Target, the putative selenoprotein YdfZ from Escherichia coli: MTTYDRNRNAITTGSRVMVSGTGHTGKILSIDTEGLTAEQIRRGKTVVVEGCEEKLAPLDLIRLGMN

Starting antibody Fv: VH: EVQLVQSGAEVKKPGSSVKVSCKASGYTFTDAFLSWVRQAPGQGLEWMGEILPEDGDTYYAQKFQGRVTITADESTSTAYMELSSLRSEDTAVYYCARFDPDRHSFVYWGQGTLVTVSS VL: NFMLTQPHSVSESPGKTVTISCTRSSGDIRIFSVQWYQQRPGSAPTTVIYRNSNRPSGVPDRFSGSIDSSSNSASLTISGLKTEDEADYYCQSNGDEISDVVFGGGTKLTVL

Modelled complex:
């Protein structure tokens, strides 16, 4: 299942991301997909980011290191 | 080969609406963001909004919020852009464009649809 | 919520090099990638640079892109200018809002 960040980049486990608004950076540790639609994954609190206590939405993340 | 074929030119009166179509072929229609970009005569490019047909997500530029509606018909691989409450300054060429996430850019463009708004 | 400012026009002779600037008004230009599009009269735009400095297949290596963080700007450089390079050029980038998809005002390149 492919999901997209705030800036329309594809993201997966292991992607480095910045959290929009806070500037925190870390790797994606997991993305909840089971039983969810693409919209629910992208808009929902489905992403575990290294160093964050709460799950975050793909739409709140910006993938780093893409050149 | 990817193709985006748009509906023909339109002449509209102020206050009316226009609906431009964009038929896609050569790629999986539901998997790609599709945007509408306009260009007034002698002017620059202006992004209006997008749809991801897979989930129906739409986002609109603030300038057009409330006047533009972008839809998609998966069964015909066709996207639509409807702009309401037309004014003379809406006279422009309207493009549909497929966004490529890998290149983070609008790689494929329709041929453009001239919409002329005049009284 | 930002602007991308380009010179209105630039000109240069065949065989020479031209640089077209694209200055971002707010936010760090390094966060969101910059794309460049070429548009010939009567045609839809085509991508010549994506993600700051990458060329799509089929775009000559005389086209290059770069970022300058100190001036918060991007540049499109075209070396070995040819008359076929005469076109309008637009930079494009993104901002903090999902709907912040912004094109620069465009630059008309004349090859004299």
């Amino acid at each position: 299942m492919t999901t997209y960040d705030r800036n329309r980049n594809a993201i997966t486990t292991g992607s480095r991301v910045m959290v929009s608004g806070t500037g925190h950076t870390g790797k994606i540790l997991s993305i909840d997909t089971e039983g969810l639609t693409a919209e629910q994954i992208r808009r929902g609190k489905t992403v575990v980011v290294e160093g964050c206590e709460e799950k975050l939405a793909p739409l709140d993340l910006i993938r780093l290191g893409m050149n | 080969e990817v193709q985006l074929v748009q509906s023909g030119a339109e002449v509209k009166k102020p206050g009316s609406s226009v609906k431009v179509s964009c038929k896609a072929s050569g790629y999986t229609f539901t998997d790609a963001f599709l945007s509408w970009v306009r260009q007034a005569p002698g002017q620059g490019l202006e992004w209006m909004g997008e749809i991801l047909p897979e989930d129906g997500d739409t986002y609109y530029a603030q300038k057009f919020q409330g006047r533009v509606t972008i839809t998609a018909d998966e069964s015909t691989s066709t996207a639509y852009m409807e702009l309401s409450s037309l004014r003379s300054e809406d006279t422009a060429v309207y493009y549909c464009a497929r966004f490529d996430p890998d290149r983070h850019s609008f790689v494929y463009w329709g041929q453009g649809t001239l919409v002329t708004v005049s009284s | 919520n930002f602007m991308l400012t380009q010179p209105h026009s630039v000109s240069e002779s065949p065989g020479k090099t031209v640089t077209i600037s694209c200055t971002r008004s707010s936010g760090d230009i390094r966060i969101f990638s910059v794309q460049w599009y070429q548009q010939r009269p009567g045609s839809a735009p085509t991508t010549v640079i994506y993600r700051n400095s990458n060329r799509p297949s089929g775009v000559p290596d005389r086209f290059s892109g770069s970022i300058d963080s100190s001036s918060n700007s991007a540049s499109l450089t075209i070396s070995g200018l040819k008359t076929e390079d005469e076109a309008d050029y637009y930079c494009q980038s993104n901002g903090d809002e999902i709907s912040d998809v912004v094109f620069g005002g465009g630059t008309k390149l004349t090859v004299l």

The site combined the target's Y4 to N9 stretch, a helix carrying E39, R42 and R43, and a patch formed by M18 and the C-terminal residues I62 to N67. Numbering is sequential along each chain. Every structure and effect below came from a computed prediction, and none was measured. Each step was compared with the best design so far, called the reference.

The first step combined heavy-chain D55K with light-chain D96Q, and predicted binding was sharply reduced. Heavy-chain D55 had rested against target E39, while the light-chain D96 backbone had hydrogen-bonded to target R6. The variant could not be placed reliably on the target, so neither substitution could be singled out.

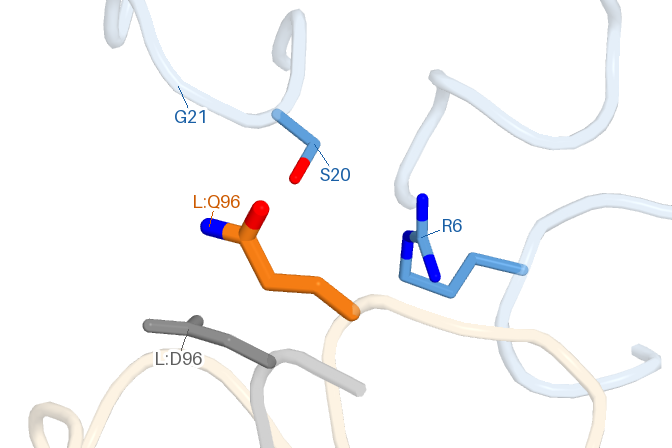
Light-chain D96Q near target R6, S20 and G21, with the old side chain gray, the new one orange and target residues blue. Dashes in these pictures mark polar contacts in a single prediction; the text follows the consensus of the predictions, so the two can differ.

Light-chain N94D had a positive predicted effect and became the reference. The asparagine had hydrogen-bonded to target N7. Aspartate gave up that bond, stayed packed against N7 and formed a salt bridge with target R8. Several other contacts shifted too, so the gain could not be pinned on the new charge pair.

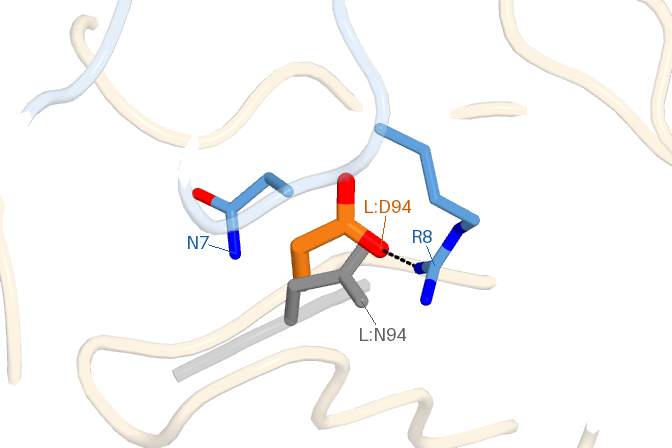
Light-chain N94D with target N7 and R8.

Light-chain R30G left predicted binding unchanged and was dropped. Neither residue held a steady contact with the target, which probably explains why losing such a large side chain cost nothing.

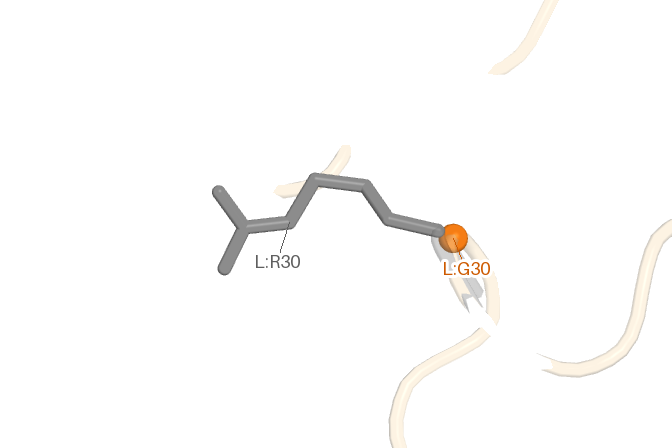
Light-chain R30G, with no target residue near enough to draw.

Pairing light-chain R30G with light-chain I98V also made no predicted difference, and the reference stood. Valine lay against target R6 and L59 just as isoleucine had, suggesting that the extra carbon was dispensable. The glycine only grazed target N67.

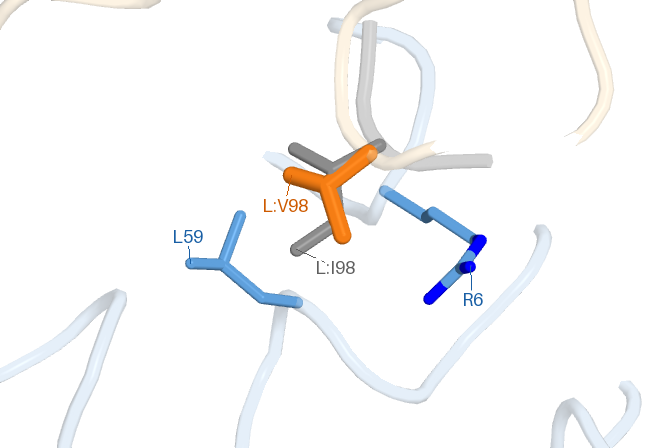
Light-chain I98V with target R6 and L59.

Light-chain N52G was predicted to stabilize the complex and was kept. The asparagine, in CDR-L2, had scarcely reached target N67, whereas the glycine backbone hydrogen-bonded to it. So did the backbones of light-chain I29, R30 and F32. Removing the side chain plausibly let the target's terminal residue settle between CDR-L1 and CDR-L2.

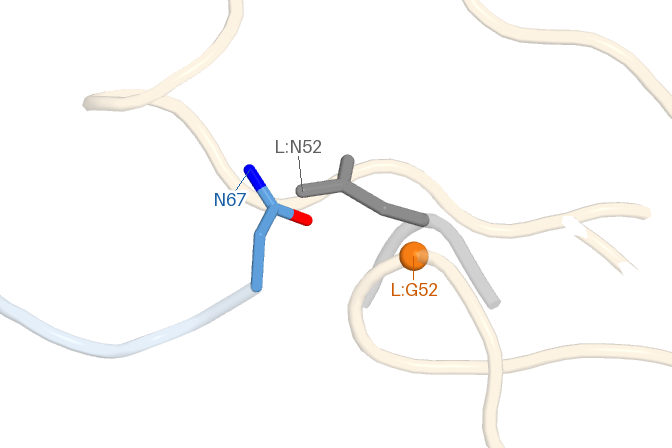
Light-chain N52G with target N67.

With light-chain D28S and S33N, the modelled interface deteriorated, and both were discarded. Position 28 had no lasting target contact either way. Light-chain S33 had hydrogen-bonded to the target M66 backbone, but asparagine merely brushed M66 and N67, and light-chain I29 lost its bond to target N67. The larger side chain may have crowded the target's tail, although it was not tested alone.

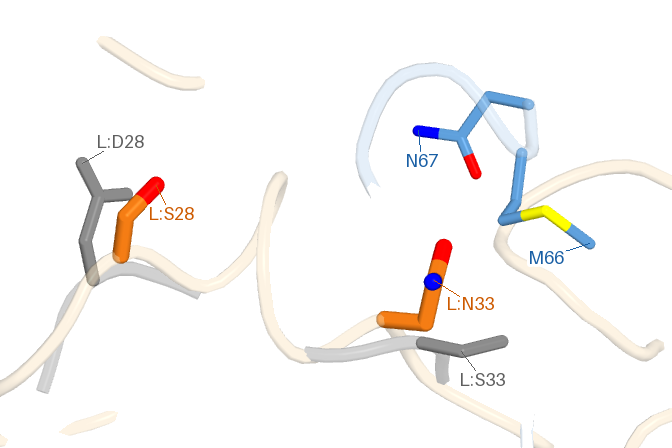
Light-chain S33N and D28S with target M66 and N67.

Light-chain D94V was neutral in the prediction and was not adopted. Valine kept the packing against target N7 but lost the salt bridge to R8. That bridge was apparently dispensable, or was offset by new contacts such as light-chain F32 against target N7.

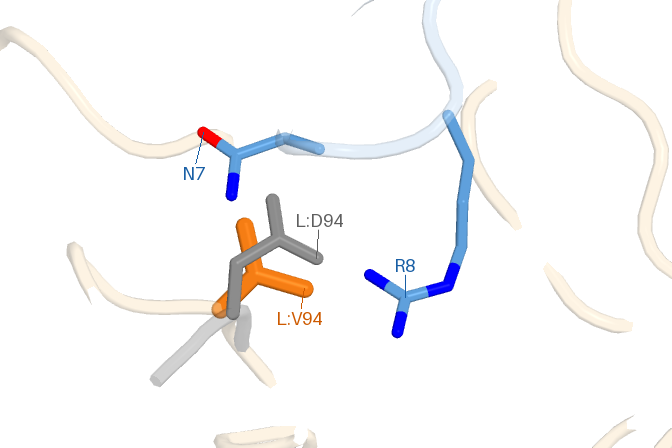
Light-chain D94V with target N7 and R8.

Light-chain R30L plus I31H left predicted binding level with the reference, which stayed in place. Position 30 lost its backbone bond to target N67, while histidine retained the contact with target M18 and also reached L64. A small loss and a small gain may have cancelled.

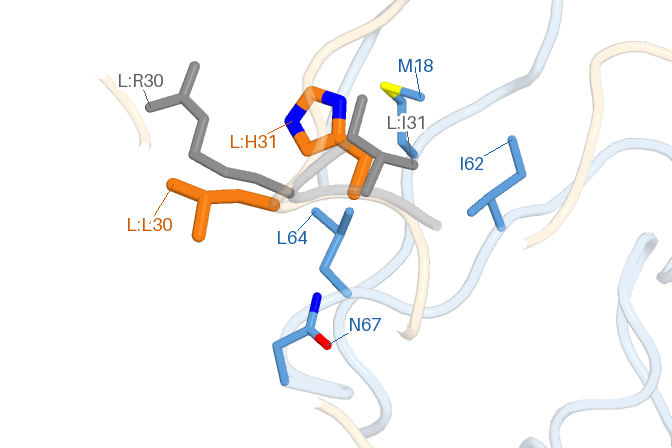
Light-chain I31H and R30L with target M18, I62, L64 and N67.

Heavy-chain Y59K had no clear predicted effect and was set aside. The tyrosine's hydrogen bond to target R43 gave way to one from lysine to the target R6 backbone. Lysine also brought a positive charge close to target R42, perhaps limiting any benefit.

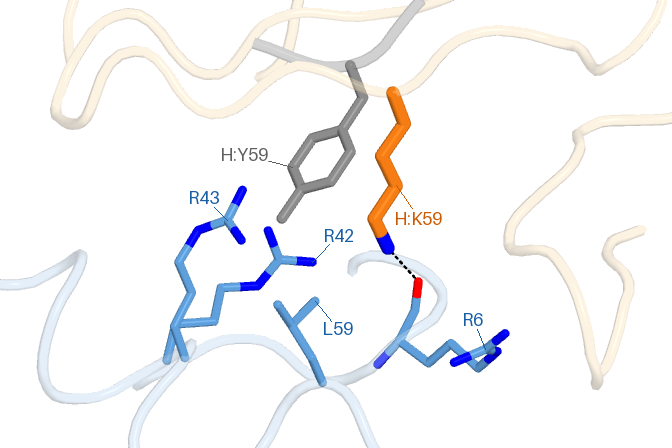
Heavy-chain Y59K with target R6, R42, R43 and L59.

Heavy-chain F33R came with light-chain R30N. Predicted binding was unchanged, and neither was kept. The phenylalanine had packed against target Y4, R8 and R42, whereas arginine packed only against R8 and sat near the positive charges of R8 and R42. New salt bridges, from heavy-chain D55 to target R42 and from light-chain E97 to target R6, may have compensated. Light-chain N30 preserved the backbone bond to target N67.

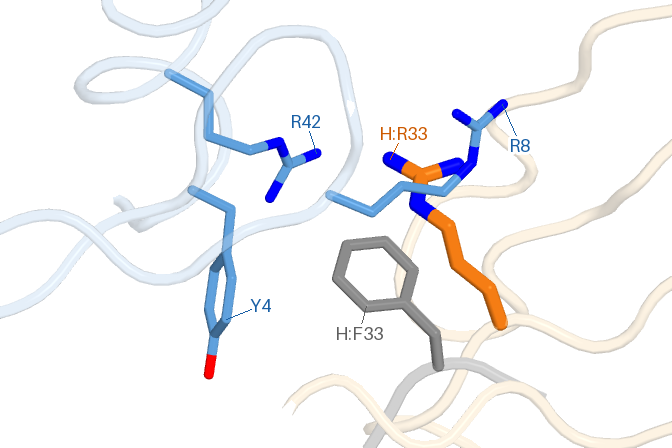
Heavy-chain F33R with target Y4, R8 and R42.

Heavy-chain F99L and P101V, both in CDR-H3, improved the modelled interface and entered the reference together. Leucine lay against target R8 as phenylalanine had. Proline had only skimmed target Y4 and R8, but valine packed against the Y4 ring, and heavy-chain H104 gained packing with target R8 and M66. A closer fit of the loop seems likely, though the credit belongs to the pair.

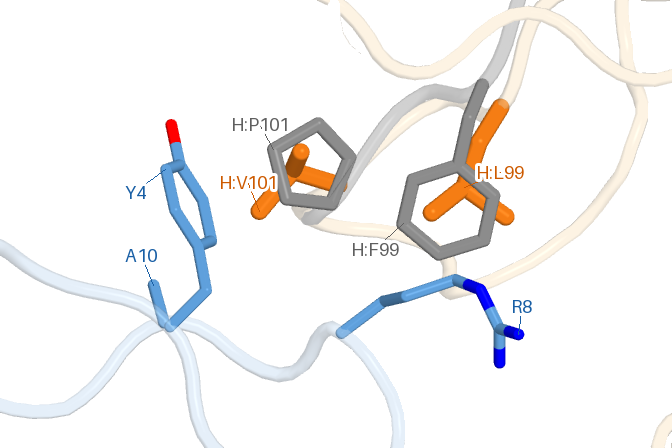
Heavy-chain P101V and F99L with target Y4, R8 and A10.

Light-chain R30G, tried on this new reference, again left predicted binding unchanged and was not retained. The bond to target N67 survived, as it came from the backbone and needed no side chain.

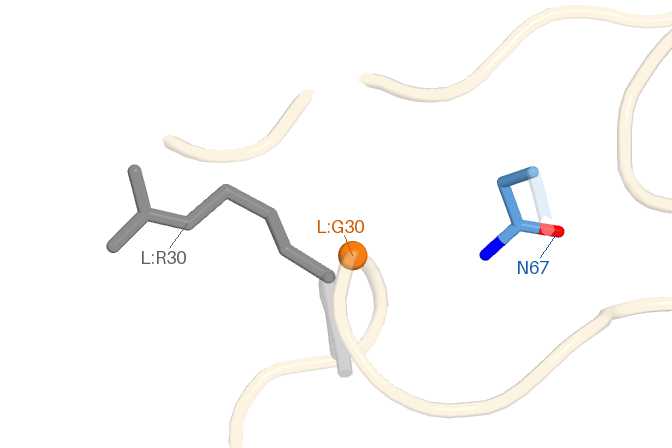
Light-chain R30G with target N67.

Light-chain D94Q was predicted neither to stabilize nor to destabilize the complex, so aspartate stayed. Glutamine still packed against target N7, and replaced the salt bridge with hydrogen bonds to R8 and the N7 backbone. As with valine, this suggested that a negative charge was optional here.

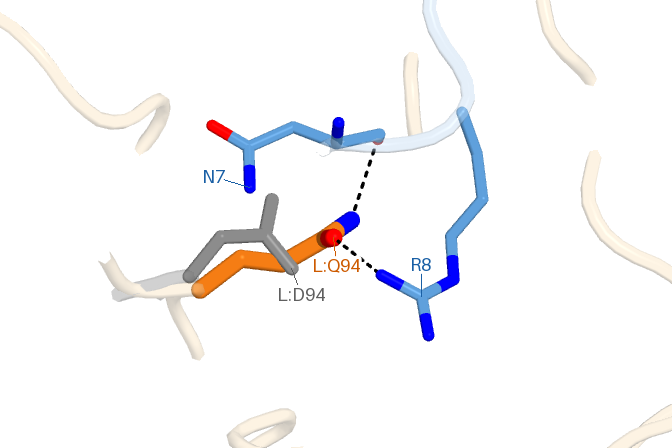
Light-chain D94Q with target N7 and R8.

Light-chain D100E gave a slightly positive predicted effect and was carried forward. Aspartate had made no consistent target contact, and the longer glutamate only just reached target R8. The benefit may have been indirect, since neighbouring light-chain S99 regained a backbone hydrogen bond to that arginine.

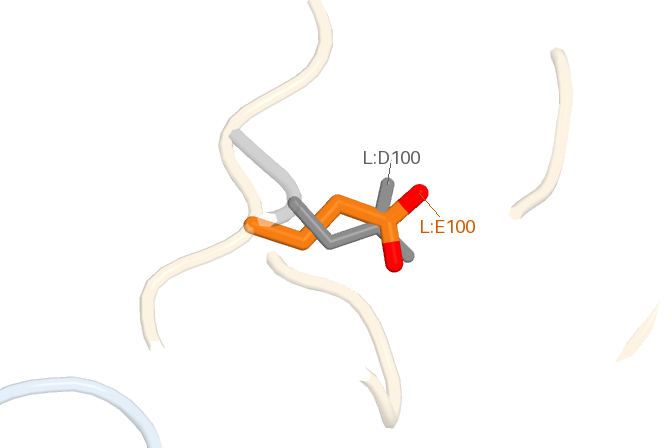
Light-chain D100E, with no target residue close enough to be shown.

Heavy-chain H104D had a strongly negative predicted effect and was rejected. Histidine had hydrogen-bonded to target N9 and the N7 backbone while packing against R8, N9 and M66. Aspartate kept only the M66 contact, and heavy-chain V101 lost its packing with target Y4. The short carboxylate apparently could not replace the ring's shape and bonding, even with an arginine nearby.

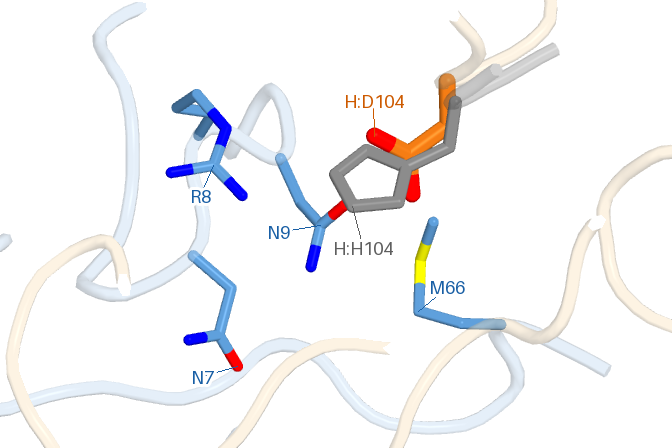
Heavy-chain H104D with target N7, R8, N9 and M66.

The best design carried heavy-chain F99L and P101V with light-chain N52G, N94D and D100E. Its predicted binding was greatly improved over the start, and its interface was modelled with confidence.

Its sequence: VH: EVQLVQSGAEVKKPGSSVKVSCKASGYTFTDAFLSWVRQAPGQGLEWMGEILPEDGDTYYAQKFQGRVTITADESTSTAYMELSSLRSEDTAVYYCARLDVDRHSFVYWGQGTLVTVSS VL: NFMLTQPHSVSESPGKTVTISCTRSSGDIRIFSVQWYQQRPGSAPTTVIYRGSNRPSGVPDRFSGSIDSSSNSASLTISGLKTEDEADYYCQSDGDEISEVVFGGGTKLTVL

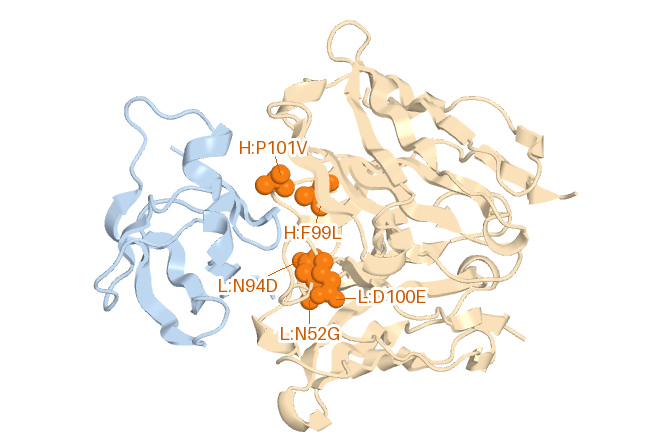
The final complex, with the target pale blue, the binder pale orange and side chains that differ from the start as orange spheres.

Overall, the predictions favored a binder that surrounded target R8 and left room for target N67. Around R8, the best design used heavy-chain H104 for packing and hydrogen bonds, heavy-chain E50 for a salt bridge, and the aliphatic heavy-chain pair L99 and V101 against target R8 and Y4. Light-chain position 94 did better with aspartate than asparagine and later accepted valine or glutamine, while glutamate was slightly preferred at light-chain position 100.

At the target's tail, the predictions favored small side chains, glycine at light-chain 52 and probably serine at 33, with backbone groups holding target N67. The side chain at light-chain 30 mattered little. The substitutions to avoid were heavy-chain H104D, heavy-chain D55K with light-chain D96Q and, less severely, light-chain D28S with S33N.